# An antibody Fv against a DUF4288 domain protein

The target was a DUF4288 domain-containing protein from Verrucomicrobiota.

Target sequence: MQGWYSVRSVFRSDRTEDGQPRRSFEERVVLFRAASFEDALAKGEVEAKCYSAHAADSPHYHMLDHLVAYYIHSDEVLCDGDEVWSCFRDMDTSDELFLKKIFEDENESLTNVWRQKPEA

Starting Fv, with heavy (HC) and light (LC) chains each numbered sequentially: VH: DVKLQESGGGSVKLGGSLKLSCVVSGFTVSKHIMSWVRQTPEKRLELVAVIYTARNTKYYPDNVKGRFTISRDNAENTLYLQMSSLKSEDTALYYCARAPEKGVAMDYWGQGTSVTVSS VL: DIQLTQSPASLAVSLGQRATISCRASQSVTFVKYELLHWYQHKPGQPPKLLIKYVKTLESGVPARFSGSGSGTDFTLNIHPVEEEDTATYYCQHTDYSSYTFGGGTKLEIK

Predicted starting complex, target first:
């Protein structure tokens, strides 16, 4: 019996920028058909390890010890409005500090070449 | 240097139990997908068990499921295969193997430990 | 489950010539966008040795005379030129997240 799951994996990219070492972290969420959480996690790990092995600069791209599966409450076909990921973070912090700490807008790379949407 | 060394094989009667060990060095066992693969007397290679890195997820093919258990002890840097309810078709040379931290191909294998199941 | 059929079951090749070993899968070996088909060399008394991963990528330290090709369901290991040390059994393998399938093996002998 198959269901839809999403799996989050996290990676570190070690790079050099202007002669200085830099670290980037990538969070990926990938969809899988799976029979259980265990099946989804196995599929997710295989995909993540293949992803890091085939990265353009594989020696500098590393999967971190983090893998989480999320069951998608949907019918056989995903539709508009289906929730594919959700998580809670319990933190005693202000709204502004929370956003800065988790989502550093100036440091979040939404425009890097391989993740950038094509220009119209 | 990466090394994997299996031990614990031997002769055992039908229905018996045996525990295999694989001591590794040159890498941390918990950071790699680890597996047990056996070579039958007919020279076929068959997966026996896999343990994944995340959440210690485990997979077993149907012919050993419920009879074999893969596990690891991170403090001892050791992989285990607990075998029970052994059958004649379990007679084989048992290898432990690892995948690298990146990818899923089995890049290092041990020398194997022999298991003979006799009536 | 994906079945892997290797051919020939054995072959004898003169030193310096080309050995061609075939592996056919019962269905596509593609998972997501990765072709998960690998080749191993197994010499008696030694553990299996990874030669080629993901169809055509040579494992570090493997001589360039080994090459892999193919796609979909049909895959090939080539050895050229064949050397004395290449006497072994060669296995193709598909790694599925829920099963690992090996071909039946191809025994290579040097004439």
């Amino acid at each position: 019996m198959q269901g839809w799951y999403s799996v989050r994996s996290v990676f570190r990219s070690d790079r050099t920028e202007d002669g200085q070492p830099r670290r980037s972290f990538e969070e990926r969420v990938v969809l899988f058909r799976a029979a259980s959480f265990e099946d989804a996690l196995a599929k997710g790990e295989v995909e993540a390890k293949c992803y890091s092995a085939h990265a353009a600069d594989s020696p500098h791209y590393h999967m971190l010890d983090h893998l989480v599966a999320y069951y998608i409450h949907s019918d056989e076909v995903l539709c508009d409005g289906d929730e594919v990921w959700s998580c809670f973070r319990d933190m005693d912090t202000s709204d502004e500090l929370f956003l800065k700490k988790i989502f550093e807008d100036e440091n979040e790379s939404l425009t890097n070449v391989w993740r950038q949407k094509p220009e119209a | 240097d990466v090394k994997l060394q299996e031990s614990g094989g031997g002769s055992v009667k039908l229905g018996g139990s045996l525990k295999l060990s694989c001591v590794v060095s040159g890498f941390t066992v918990s950071k790699h997908i680890m597996s047990w693969v056996r070579q039958t007397p007919e020279k076929r290679l068959e997966l026996v068990a896999v343990i994944y890195t995340a959440r210690n997820t485990k997979y077993y093919p149907d012919n050993v499921k419920g009879r074999f258990t893969i596990s690891r002890d991170n403090a001892e840097n050791t992989l285990y295969l607990q075998m029970s309810s052994l059958k004649s078709e379990d007679t084989a040379l048992y290898y432990c193997a690892r995948a690298p931290e990146k990818g899923v191909a089995m890049d290092y294998w041990g020398q194997g430990t022999s298991v003979t199941v006799s009536s | 489950d994906i079945q892997l059929t290797q051919s020939p079951a054995s072959l004898a090749v003169s030193l310096g010539q080309r050995a061609t070993i075939s592996c056919r899968a019962s269905q596509s070996v593609t998972f997501v966008k990765y072709e998960l088909l690998h080749w191993y060399q197994h010499k008696p008394g030694q553990p299996p040795k990874l030669l080629i991963k993901y169809v055509k990528t040579l494992e570090s330290g493997v001589p360039a005379r080994f090459s892999g090709s193919g796609s979909g369901t049909d895959f090939t290991l080539n050895i050229h030129p064949v050397e004395e040390e290449d006497t072994a059994t060669y296995y193709c393998q598909h790694t599925d997240y829920s099963s690992y399938t090996f071909g039946g093996g191809t025994k290579l002998e040097i004439k």

All structures and binding changes described here are computational predictions, not experimental observations.

## CDR-H2 and the start of the target helix

The first step, HC Y52F, left predicted binding about the same. Phenylalanine lay against target A42 and E45 just as tyrosine had, suggesting that the ring mattered more than its hydroxyl. The starting design was kept.

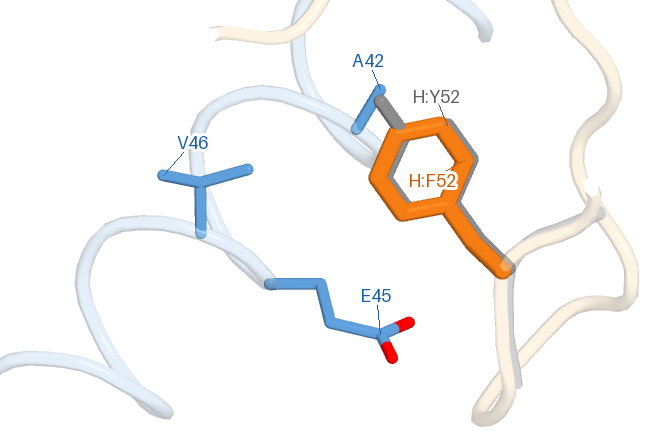
HC Y52F beside target A42, E45 and V46, with the old side chain gray, the new one orange and target residues blue. These views use one predicted model apiece and draw its polar contacts as dashes; the discussion ignores those that don't recur across predictions.

With HC R55S, the predicted effect was also neutral. Arginine had rested on target L41 and hydrogen-bonded to the backbone of L67. Serine kept the L41 contact and bonded to E45 instead, while HC T53 stopped packing against that glutamate. The exchanges may have cancelled out, and the mutation was not retained.

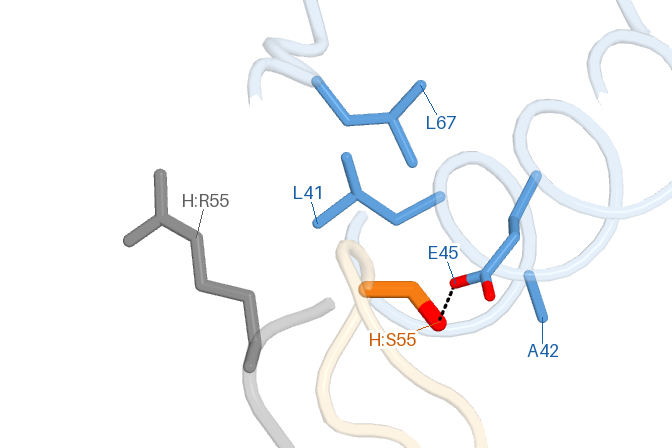
HC R55S near target L41, E45 and L67, with the old binder superimposed on the new pose.

## CDR-L1 near target F32

LC V32I made no real difference to predicted affinity. Valine had only grazed target F32 and E47, whereas the larger isoleucine settled against F32. LC Y34 also gained contact with E47, but LC K33 came close to target R28, and repulsion between these positive charges may have offset the added packing. Valine stayed.

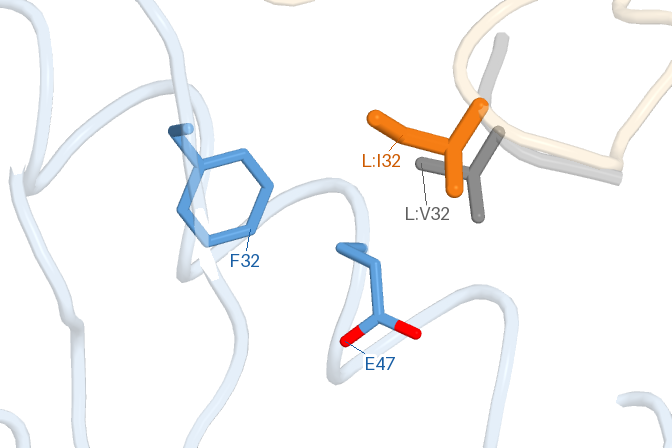
LC V32I next to target F32 and E47.

## CDR-H3 and target H62

Predicted binding was stronger after HC A99P/K102E. Lysine had stretched across target S52, A53, S58 and H62, bonding to the backbone of S58, P59 and Y61. The shorter glutamate packed against S52 and H62, formed hydrogen bonds with both, and reached the backbone of M63. Its carboxylate is a natural partner for serine and histidine donors.

Neither residue at HC 99 held a steady target contact, though proline may have stiffened the loop. In CDR-H2, HC Y52 gained target V46 and HC R55 gained E38, while HC A54 traded E45 and L67 for L41. Credit could not be divided between the mutations, and both were carried forward in the best design so far.

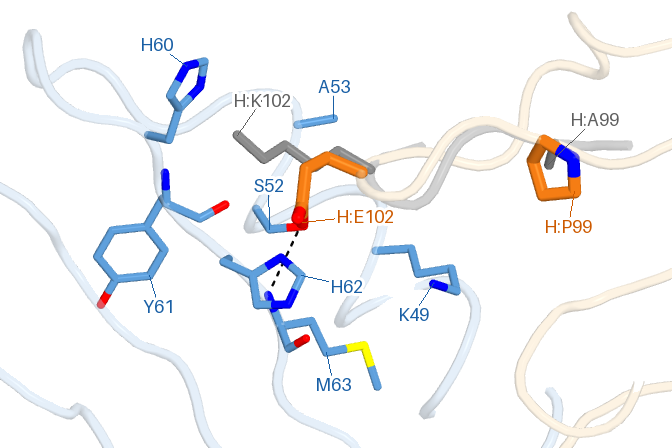
HC A99P/K102E with target K49, S52, A53, H62 and M63.

## CDR-H2 and CDR-L1 along the helix

HC Y52W lowered predicted affinity. Tyrosine had covered target A42, E45 and V46, but tryptophan retained only E45. The salt bridge from HC R55 to target E38 and the hydrogen bond from HC Y59 to D39 also disappeared. Since phenylalanine had been tolerated, this spot probably suited a single ring better than a bulky indole. The mutation was dropped.

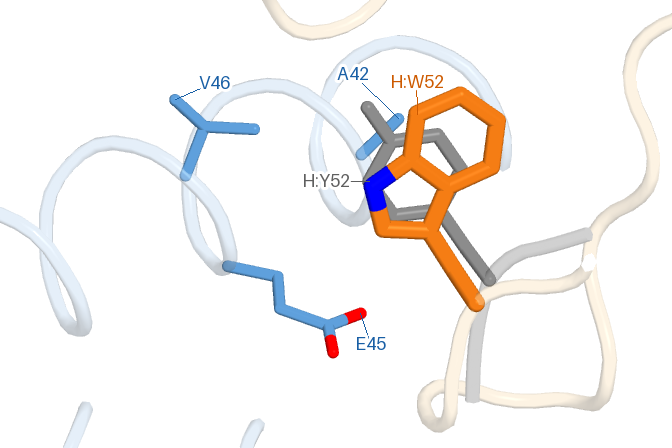
HC Y52W against target A42, E45 and V46.

For HC Y59N with LC Y34I, the predicted effect was strongly negative. HC Y59 had bonded to target D39 and leaned on A42, and asparagine made no lasting contact. LC Y34 had spanned target E47, C50, Y51 and H54, of which isoleucine kept only C50 and H54. Both replacements probably lacked tyrosine's reach, and neither was kept.

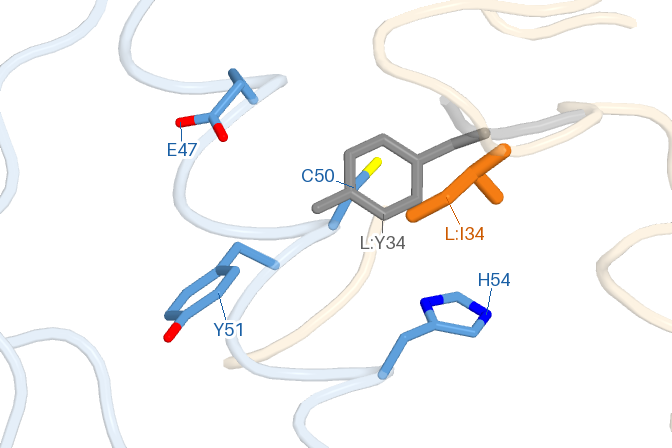
LC Y34I among target E47, C50, Y51 and H54.

The next step, HC Y59D with LC Y34Q, gave much weaker predicted binding. Aspartate lost the tyrosine's contacts, and its charge was a poor match for nearby target E38 and D39. Glutamine bonded to target H54 and the backbone of C50 but gave up E47 and Y51. The new hydrogen bonds did not rescue the pair, which was discarded.

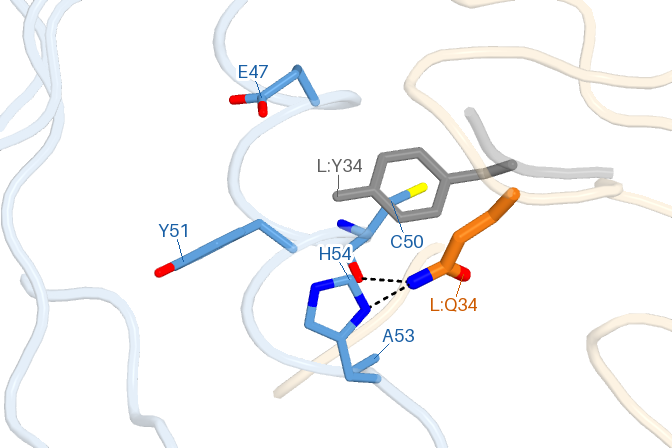
LC Y34Q with target E47, C50, Y51 and H54.

Predicted affinity fell sharply with HC T57K and LC Y34N. Lysine touched target E38, as threonine had, without forming a salt bridge, and HC R55 lost its own bridge to that residue. Asparagine contacted C50 and bonded to H54, again leaving E47 and Y51 behind. With HC Y59 intact this time, suspicion fell on the missing LC ring, although the lysine could have contributed. Both were set aside.

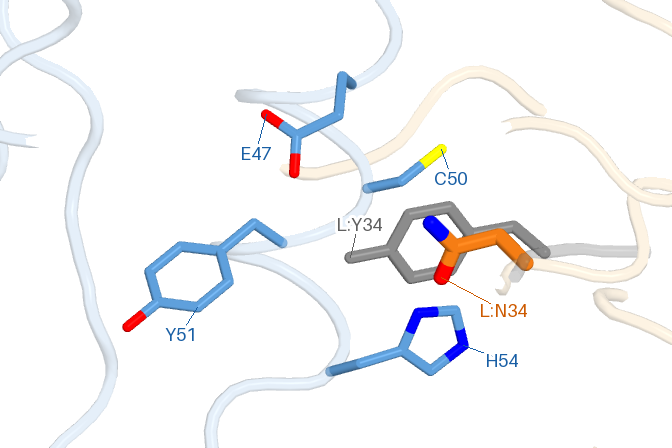
LC Y34N facing target E47, C50, Y51 and H54.

Combining HC I33M with LC Y34P made predicted binding far weaker. The variant could not be placed reliably on the target, so its contacts offered no explanation. Isoleucine had sat against target E45 and K49, and proline may have distorted CDR-L1 as well as removing the ring. The best design so far was unchanged.

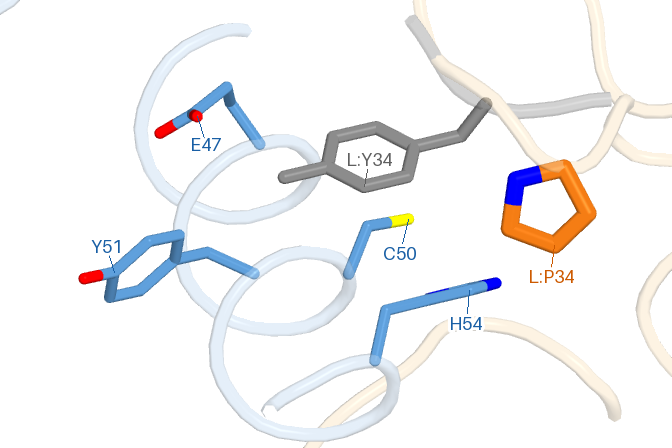
LC Y34P near target E47, C50, Y51 and H54, with the variant superimposed on the earlier design's pose.

## The far end of the helix and the adjoining strand

HC I33L with LC Y54D had a negative predicted effect. Leucine lost target K49 and only brushed E45, hinting that isoleucine's branching fitted better. Aspartate kept the tyrosine's contact with target H54 and added a hydrogen bond to it, but lost A53. Either loss of packing could have been responsible, and the pair was not adopted.

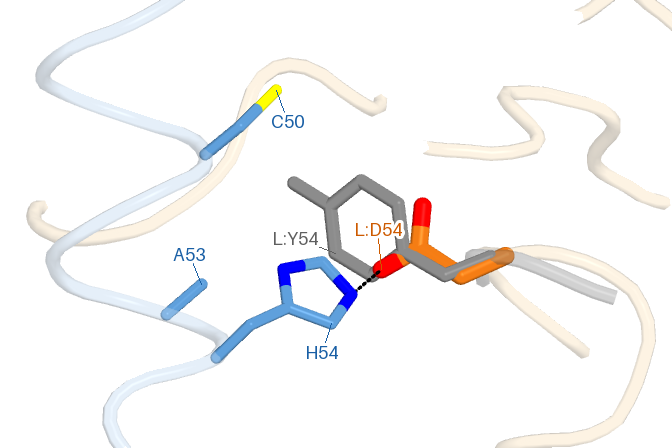
LC Y54D alongside target C50, A53 and H54.

On its own, HC E102Y weakened predicted binding. Tyrosine lay against target A53, Y61 and H62 and still bonded to H62, but glutamate's bonds to S52 and the M63 backbone were gone. HC I33 also slipped off target K49. A compact hydrogen-bond acceptor seemed to serve better here than a large ring, so glutamate remained.

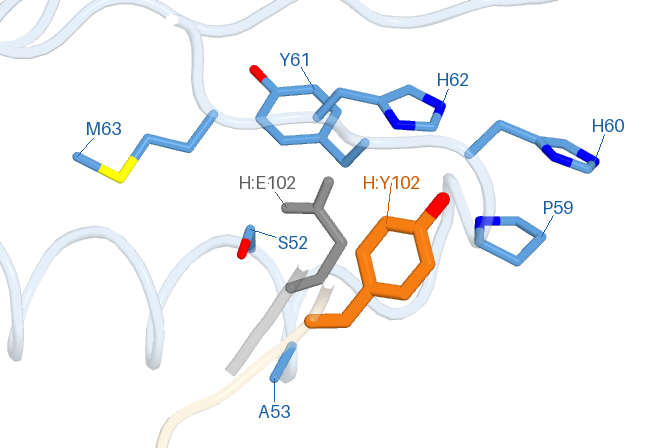
HC E102Y with target S52, A53, Y61, H62 and M63.

Predicted affinity held roughly level with HC E101G and LC Y54F. The backbone bonds from HC 101 and G103 to target K49 were lost, while HC E102 gained one to A53. Phenylalanine kept target A53 and H54 and added C50, which LC L36 released. Gains may have balanced losses, and neither mutation was carried forward.

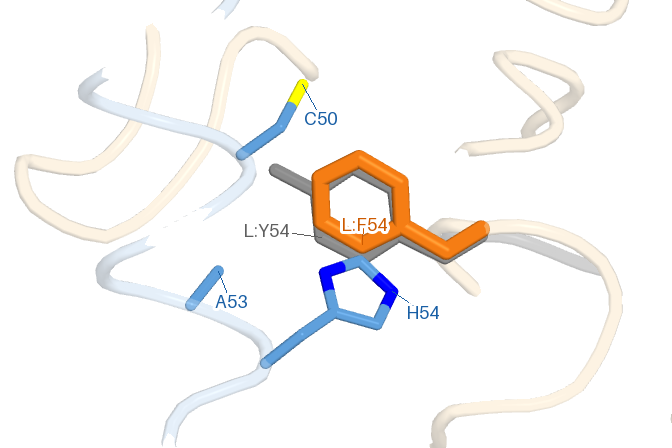
LC Y54F beside target C50, A53 and H54.

## CDR-H2 from target E38 to L67

HC T57I raised predicted affinity. Threonine had touched only target E38, whereas isoleucine also reached L41, plausibly giving that leucine a better hydrophobic partner than HC A54, which let go of it. HC A54 regained its backbone bond to target E45, LC F31 picked up F32, and LC Y97 picked up D39. The HC R55 salt bridge to E38 vanished, so it was apparently dispensable. This became the best design so far.

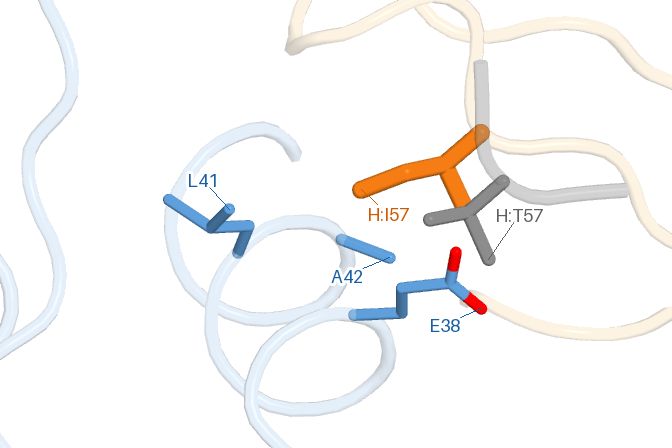
HC T57I near target E38, L41 and A42.

With HC T53W/Y59R, predicted binding was weaker. Tryptophan kept the backbone bond to target E45 and spread over M63, D65, H66 and L67, but lacked threonine's side-chain bond to E45. Arginine only skimmed E38 and D39 despite its complementary charge, losing tyrosine's hold on D39 and A42. These losses may have outweighed the added surface, and both mutations were rejected.

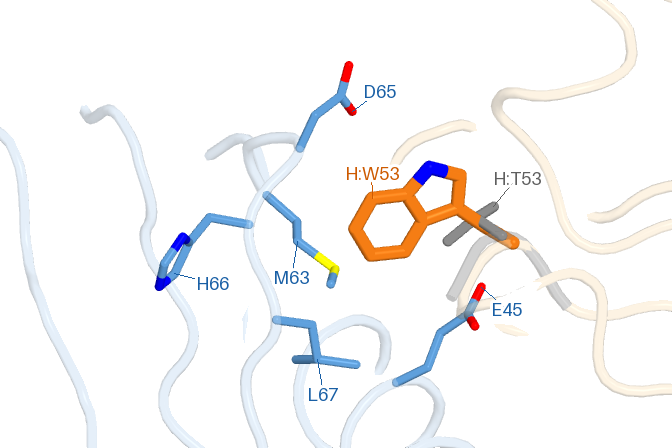
HC T53W with target E45, M63, D65, H66 and L67.

## What the target wants

The best design overall carried HC T57I/A99P/K102E, and its predicted binding was much stronger than that of the starting Fv.

Final sequence: VH: DVKLQESGGGSVKLGGSLKLSCVVSGFTVSKHIMSWVRQTPEKRLELVAVIYTARNIKYYPDNVKGRFTISRDNAENTLYLQMSSLKSEDTALYYCARPPEEGVAMDYWGQGTSVTVSS VL: DIQLTQSPASLAVSLGQRATISCRASQSVTFVKYELLHWYQHKPGQPPKLLIKYVKTLESGVPARFSGSGSGTDFTLNIHPVEEEDTATYYCQHTDYSSYTFGGGTKLEIK

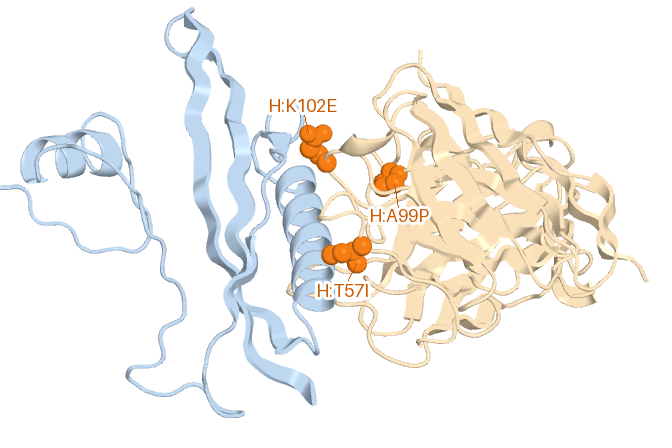
The final complex, with the target pale blue, the binder pale orange and side chains that differ from the start as orange spheres.

The predictions favored close packing along the target helix from E38 to H54. The preferred residues were isoleucine at HC 57 against target L41, a single aromatic ring at HC 52 over A42 and E45, and glutamate at HC 102 beside S52 and H62, accompanied by proline at HC 99. Hydrogen bonds from HC T53 and A54 to target E45, and from the CDR-H3 backbone to K49, supported this packing, as did the untested LC F31, LC Y97 and HC V104.

The predictions also favored keeping tyrosine at LC 34 and HC 59, isoleucine at HC 33 and an aromatic ring at LC 54, although these positions were only changed in pairs. They argued against tryptophan at HC 52, tyrosine at HC 102, and trading broad aromatic contacts for small polar side chains or a complementary charge alone.